The starting design is a 123-residue nanobody directed at a GIY-YIG domain-containing protein from Opitutae. All structures and binding effects described here are computational predictions, with no experimental measurement behind them.

Target sequence, possibly one domain of the protein: MYFVYILVCAVTGRSYVGHTDHLIRRYRLHCEGGTRTTREKLLQPYVAHWELFPSRAAAMHRERYFKAGSGHRVRQDIVAASRHAFGPLG

Starting design: QVQLVESGGGLVQAGGSLRLSCAASGFTSRIKQMGWYRQAPGKEREFVAAIIVVDDGPYYADSVKGRFTISRDNAKNTVYLQMNSLKPEDTAVYYCAVAAPRPGSGPGPEFYWGQGTQVTVSS

Predicted complex (target, then binder):
């Protein structure tokens, strides 16, 4: 099983899309600043969204969808909904 | 208490069709994904199809693509599997599967399984 996930910076609302075979381990790595993205762009990340796939290829395809223009609206809606639930007004 | 109730299984001749249903109840968190897995005797449980709730995006195993269609009824929290052009190789116990956030804890997923419904395709 592979995850596609969206992290959101609680402070800025910036988001990151990735894939992993172990969501909790990967999330902890992001929180500890062990990835370049979290050291540079994502302070205090939270997991806004995840999806499950039977293969890495399928997860990578969905990850590209969220990163590309075709999935951008769905990604924006997910991020906005998560900020409403977890943000200062929330 | 979470419940997944499958129905629609049975015996059908090759080339025939069946429609499986799975009604989900008792979830306190928003369901993220609904789908179907199957297990033939002596084999590992394998993925069949899933629907991603956020955009109703369907996803299929290569072995069933073009023959099976997954759909859901959001109002009833129910997922369906329309199985057409059935083959003897489709004979298995079919399990409803739901992925949702674990109640009361962090964002991690929890998987929920139905009891299964038998599909037997005779030649």
């Amino acid at each position: 099983m592979y995850f596609v996930y969206i992290l959101v910076c609680a402070v800025t609302g910036r988001s990151y899309v990735g894939h992993t075979d172990h969501l909790i381990r990967r999330y902890r790595l992001h929180c500890e600043g062990g990835t370049r993205t979290t050291r540079e762009k994502l302070l205090q990340p939270y997991v806004a969204h995840w999806e499950l796939f039977p293969s890495r290829a399928a997860a990578m395809h969905r990850e590209r969808y969220f990163k590309a223009g075709s999935g951008h609206r769905v990604r924006q809606d997910i991020v906005a909904a998560s900020r409403h639930a977890f943000g200062p007004l929330g | 208490q979470v419940q997944l109730v499958e129905s629609g299984g049975g015996l059908v001749q090759a080339g025939g069709s069946l429609r499986l249903s799975c009604a989900a109840s008792g979830f306190t968190s928003r369901i993220k994904q609904m789908g179907w897995y199957r297990q033939a005797p002596g084999k590992e449980r394998e993925f069949v199809a899933a629907i991603i709730v956020v955009d109703d995006g369907p996803y299929y195993a290569d072995s069933v693509k073009g023959r099976f269609t997954i759909s859901r009824d959001n109002a009833k929290n129910t997922v369906y599997l329309q199985m057409n052009s059935l083959k003897p190789e489709d004979t298995a116990v079919y399990y409803c599967a739901v992925a949702a956030p674990r109640p009361g804890s962090g964002p991690g997923p929890e998987f929920y399984w139905g009891q299964g419904t038998q599909v037997t395709v005779s030649s």

Residues are numbered sequentially along each chain, without an antibody numbering scheme. The binder sits along the target strand running from Ala48 to Phe53. In CDR1, Lys32 hydrogen-bonds to target His49 and lies against Trp50, while Gln33 engages target Leu52. In CDR2, Ile52 covers target Glu51 and Phe53, Val54 meets target His49 and Ile78, and Asp55 pairs with target Arg62. Binder Tyr59 touches target Phe53 and, together with framework Phe47, target Pro54. CDR3 surrounds target Trp50 with Ala99, Pro101, Pro107 and Pro109, and its Phe111 rests on target Met1 and Leu52.

## Candidate 1: Gln33Glu

Gln33Glu is predicted to give a far poorer binder than the starting design. Gln33 lies against target Leu52 and hydrogen-bonds to its backbone, whereas the variant cannot be placed reliably on the target. Glutamate keeps the shape but replaces a hydrogen-bond donor with a charged oxygen, which may be incompatible with this backbone contact.

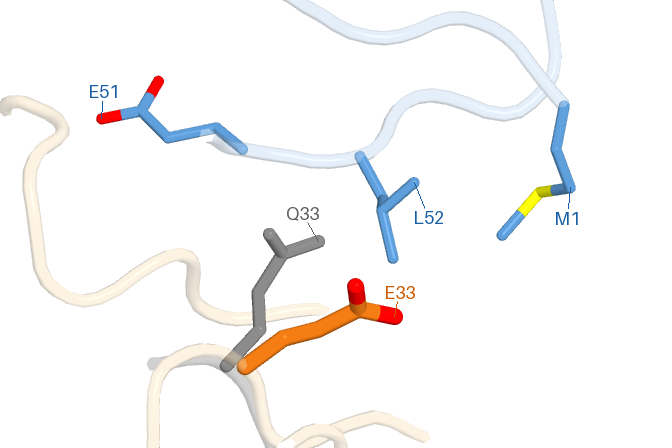
Gln33Glu is overlaid on the earlier pose, with the old side chain gray, the new one orange and target Met1, Glu51 and Leu52 blue. Only one of the repeated predictions is pictured each time, with dashes for its possible hydrogen bonds; a bond that most other predictions lack is treated as absent in the text.

## Candidate 2: Pro107Arg

The expected effect of Pro107Arg is much weaker binding. Pro107 contacts target Val47 and makes a backbone hydrogen bond to target Trp50. With arginine, no convincing complex emerges, perhaps because a long, charged residue replaces a compact ring that constrains CDR3.

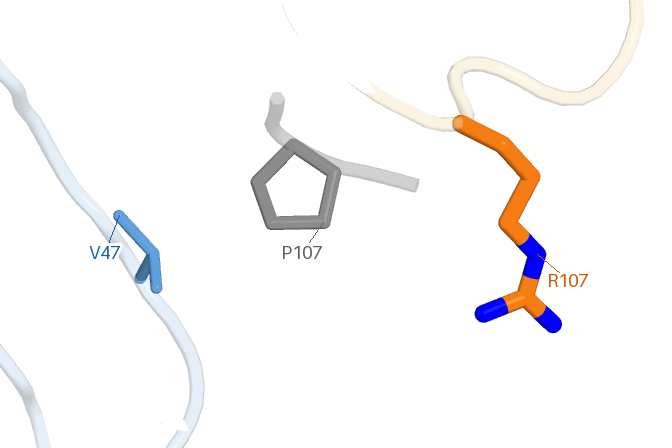
Pro107Arg is overlaid on the earlier pose beside target Val47.

## Candidate 3: Asp55Ser

With Asp55Ser, the modelled binder appears to hold the target far less tightly. Asp55 forms a salt bridge with Arg62 on a target helix, which neutral serine cannot reproduce. The variant's position becomes uncertain, suggesting that this charge pair helps anchor CDR2.

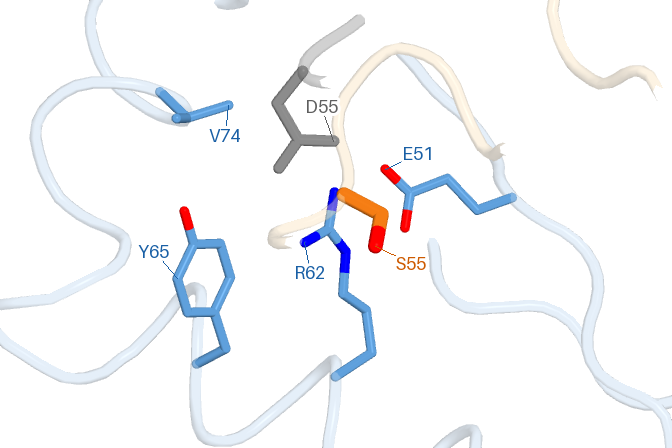
Asp55Ser is superposed on the earlier pose near target Glu51, Arg62, Tyr65 and Val74.

## Candidate 4: Pro109Tyr

If Pro109Tyr is introduced, binding is predicted to weaken sharply. The proline ring in CDR3 fits against target Phe3 and Trp50, but the variant has no dependable binding mode. Tyrosine may be too large for this spot, or the loop may need proline's restricted backbone.

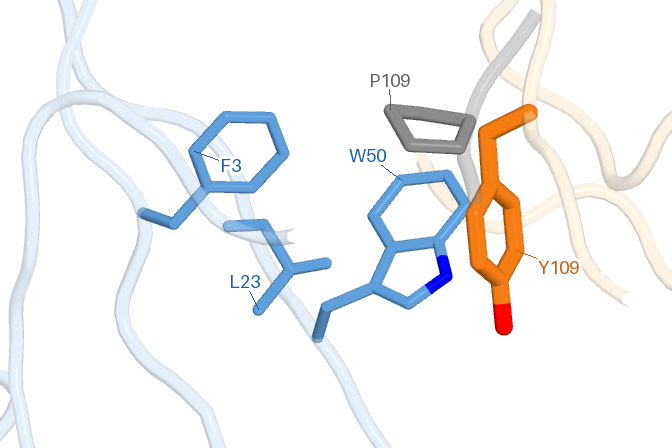
Pro109Tyr is overlaid on the earlier pose with target Phe3, Leu23 and Trp50.

## Candidate 5: Pro109Ser

For the Pro109Ser variant, computed binding deteriorates greatly. Serine removes the ring that meets target Phe3 and Trp50, and the complex is again poorly defined. Since small and large replacements fare alike, loss of proline's shape and rigidity is a likelier explanation than crowding alone.

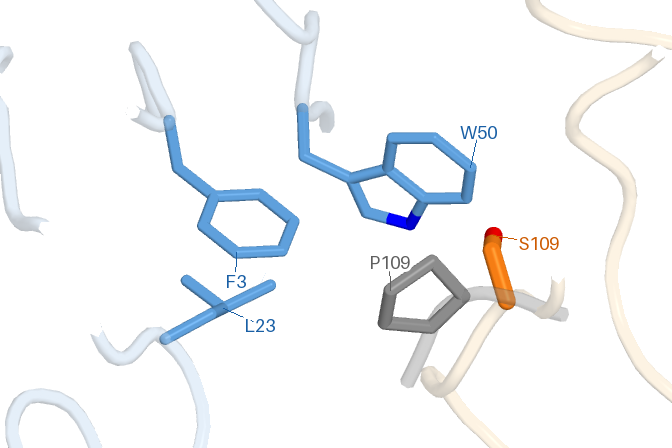
Pro109Ser is superposed on the earlier pose with target Phe3, Leu23 and Trp50.

## Candidate 6: Ser29Phe

Ser29Phe is predicted to make a much poorer binder than the starting design. Ser29 in CDR1 has no persistent contact with the target, yet the variant lacks a reliable placement. The contacts do not explain this result.

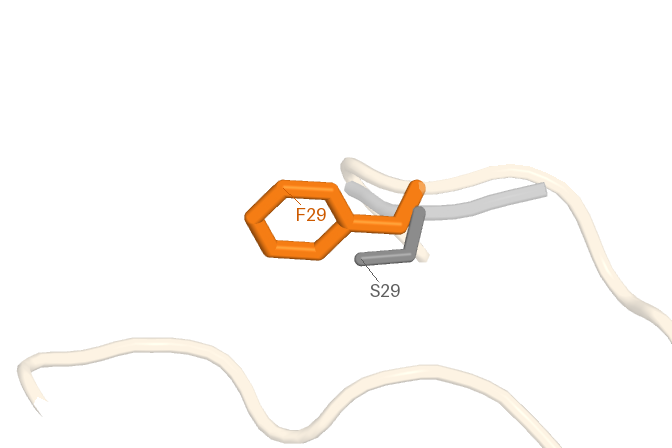
Ser29Phe is overlaid on the earlier pose, with no target residue close enough to draw.

## Candidate 7: Lys32Met

The expected effect of Lys32Met is stronger binding. Lysine hydrogen-bonds to target His49 and leans on Trp50, whereas methionine gives up the hydrogen bond and packs against both rings. A flexible, nonpolar chain plausibly suits this aromatic surface because it avoids the cost of partly burying a charge. The mutation is carried forward in the best design so far.

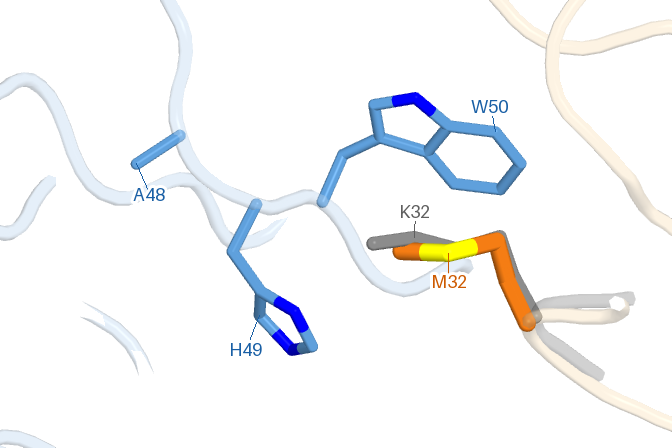
Lys32Met is shown with target Ala48, His49 and Trp50.

## Candidate 8: Pro107Val

With Pro107Val, the binder is predicted to bind less tightly than the best design so far. In that design, Pro107 rests against target Tyr27 and Val47, while valine only grazes target Ile24 and Tyr27. A nonpolar residue of similar size thus seems insufficient to reproduce the fit, and proline stays.

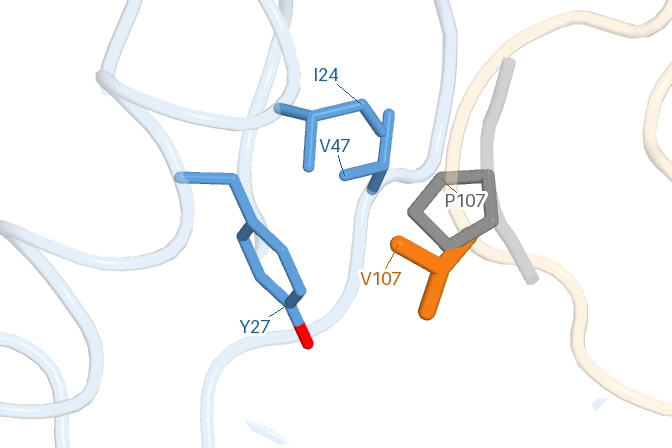
Pro107Val is shown with target Ile24, Tyr27 and Val47.

## Candidate 9: Arg30Trp

If Arg30Trp is introduced, binding is expected to weaken severely. In the best design so far, Arg30 of CDR1 hydrogen-bonds to the backbone of target Ala48. The variant yields no trustworthy arrangement, possibly because the rigid indole cannot put a donor where arginine does.

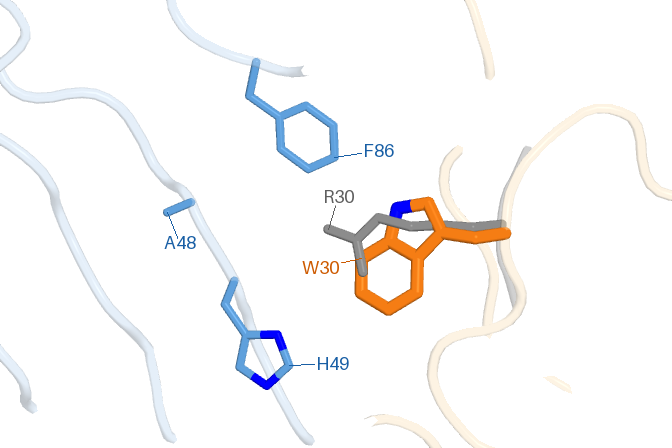
Arg30Trp is overlaid on the earlier pose near target Ala48, His49 and Phe86.

## Candidate 10: Arg30Leu

For the Arg30Leu variant, predicted binding falls steeply. The leucine side chain cannot hydrogen-bond to target Ala48, and the binder's placement is unresolved. Together, the two replacements suggest that this position needs arginine's reach and polar tip.

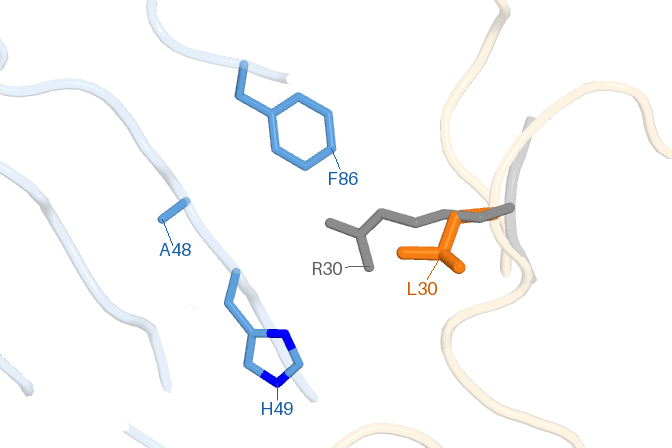
Arg30Leu is superposed on the earlier pose near target Ala48, His49 and Phe86.

## Candidate 11: Val54Glu

Val54Glu is computed to give a far poorer binder than the best design so far. Val54 nestles against target His49 and Ile78, where the strand meets a helix. With glutamate, no well-defined complex is found, probably because a carboxylate is costly to bury on this partly nonpolar surface.

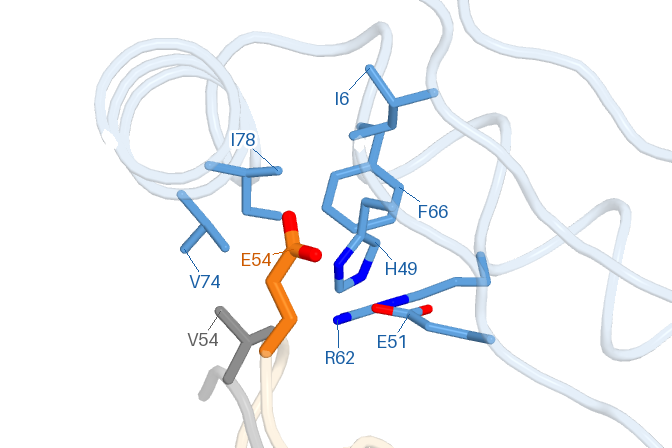
Val54Glu is overlaid on the earlier pose among target residues including His49, Glu51, Val74 and Ile78.

## Candidate 12: Gly57Ser

The predicted effect of Gly57Ser is that binding gets stronger. Gly57 in CDR2 makes no lasting target contact, whereas serine hydrogen-bonds to target Arg62. The small hydroxyl group appears to give this arginine a second partner alongside binder Asp55. The mutation joins Lys32Met in the best design so far.

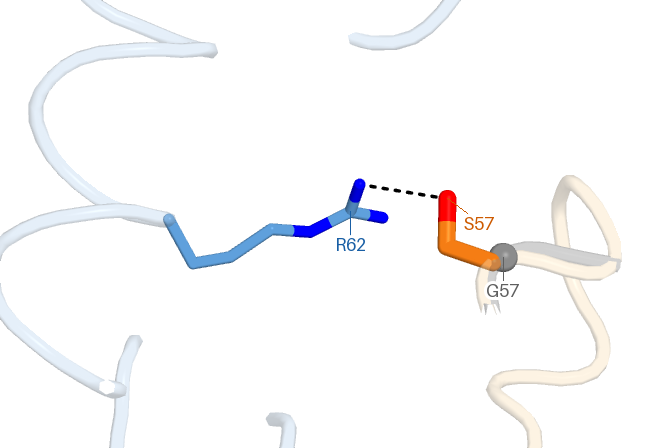
Gly57Ser is shown beside target Arg62.

## Candidate 13: Ala100Trp

With Ala100Trp, the modelled binder appears to bind about as tightly as the best design so far. Alanine and tryptophan at this CDR3 position both merely brush target Trp50. The larger ring seems to add no useful packing and is not kept.

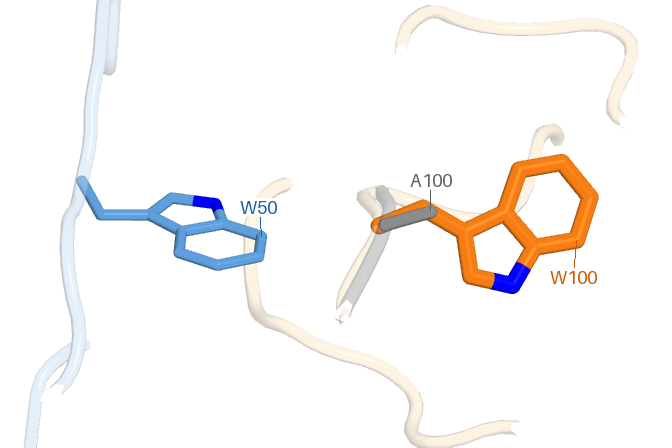
Ala100Trp is shown beside target Trp50.

## Candidate 14: Ile52Tyr

If Ile52Tyr is introduced, binding is predicted to improve. Tyrosine preserves isoleucine's packing against target Glu51 and Phe53 and adds a hydrogen bond to the backbone of target Leu52. Elsewhere, binder Phe111 regains its starting contact with target Met1, while binder Tyr59 loses contact with target Phe53. The gain plausibly comes from one side chain both covering the strand and bonding to its backbone. Ile52Tyr is carried forward with Lys32Met/Gly57Ser.

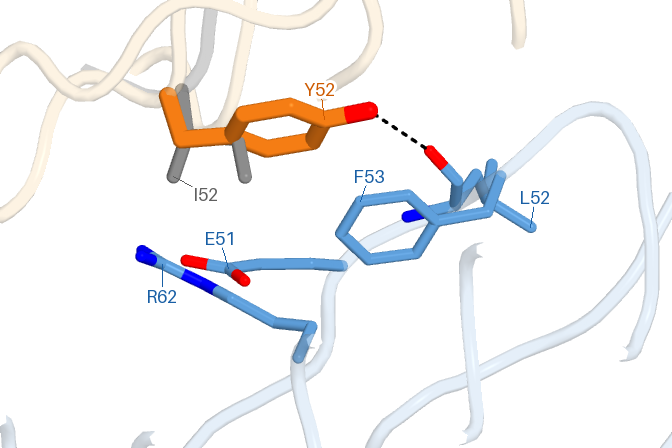
Ile52Tyr is shown with target Glu51, Leu52, Phe53 and Arg62.

## Candidate 15: Pro107Tyr

For the Pro107Tyr variant, predicted binding persists essentially unchanged. Pro107 now lies against target Ile24, whereas tyrosine finds no consistent partner, and binder Pro109 also loses a contact with target Leu52. The contacts do not explain why these losses are tolerated, although the surrounding design has changed since arginine and valine were tried. Proline is retained.

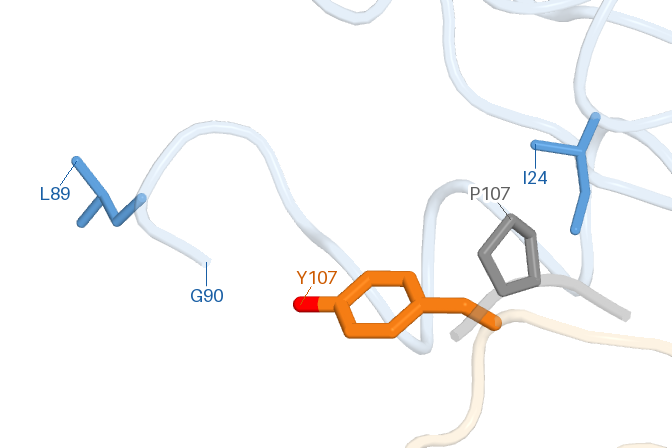
Pro107Tyr is shown with target Ile24, Leu89 and Gly90.

## Candidate 16: Ala100Lys

Ala100Lys is expected to leave the binder on par with the best design so far. Like alanine, lysine only skims target Trp50, consistent with a peripheral position. Binder Pro107 gains contacts with target Leu23 and Tyr27 without evident benefit, and the mutation is not adopted.

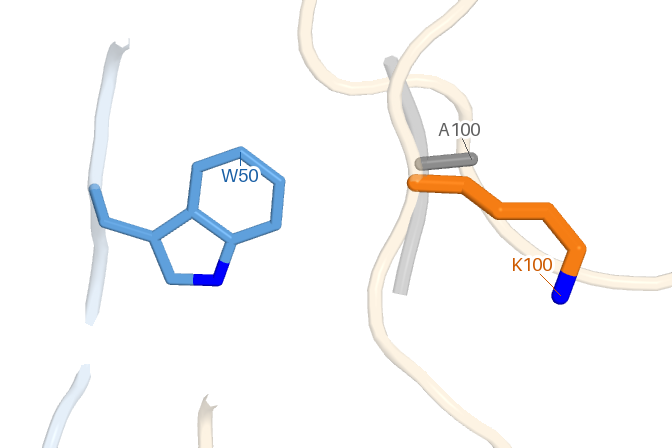
Ala100Lys is shown beside target Trp50.

## Candidate 17: Gly106Tyr

The computed effect of Gly106Tyr is that binding gets neither stronger nor weaker. Gly106 in CDR3 has no stable target contact, while tyrosine lies against target Tyr27 and Val47 and hydrogen-bonds to the Val47 backbone. A conformational cost of replacing glycine may offset these contacts. The mutation is not carried forward.

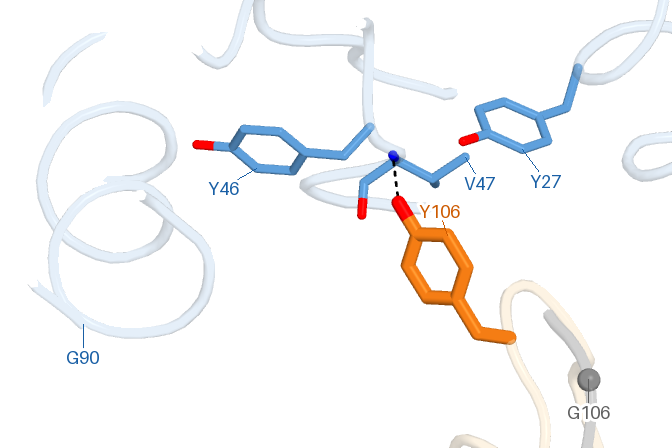
Gly106Tyr is shown with target Tyr27, Tyr46, Val47 and Gly90.

## Final design and target preferences

The best design overall is Lys32Met/Ile52Tyr/Gly57Ser. It is predicted to bind far better than the starting design, and its interface is modelled with confidence.

Final design: QVQLVESGGGLVQAGGSLRLSCAASGFTSRIMQMGWYRQAPGKEREFVAAIYVVDDSPYYADSVKGRFTISRDNAKNTVYLQMNSLKPEDTAVYYCAVAAPRPGSGPGPEFYWGQGTQVTVSS

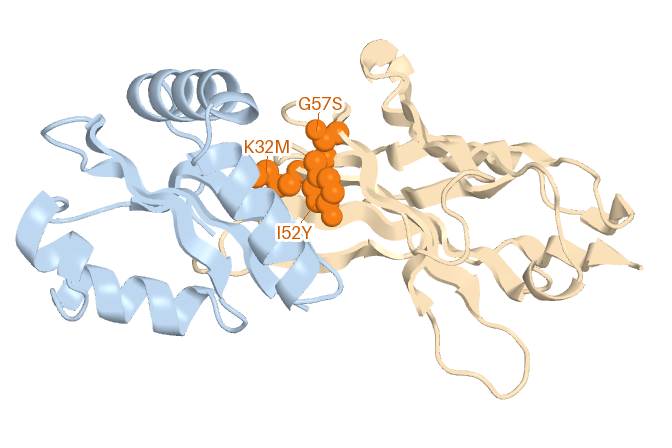
The final complex is shown with the target pale blue, the binder pale orange and the Lys32Met/Ile52Tyr/Gly57Ser side chains as orange spheres.

The predictions favor a binder that covers the side chains of the target's Ala48 to Phe53 strand while hydrogen-bonding to its backbone. Binder Arg30, Gln33 and Tyr52 supply those bonds. Nonpolar residues suit the adjoining surfaces: Met32 on target His49 and Trp50, Val54 on target His49, Val74 and Ile78, and Pro109 on target Phe3, Trp50 and Leu52. Target Arg62 is well served by an acidic residue at binder position 55 and a small hydroxyl-bearing one at 57. Binder Phe47, Tyr59, Ala99, Pro101 and Phe111 complete the packing, although no mutation tests their importance.

The predictions disfavor glutamate at binder positions 33 and 54, hydrophobic replacements for Arg30, loss of the Asp55 charge or the Pro109 ring, and phenylalanine at 29. At 107, nothing tried improves on proline: arginine and valine do worse, while tyrosine is neutral in a later design. Larger side chains at 100 and 106 bring no predicted gain, even when they add contacts.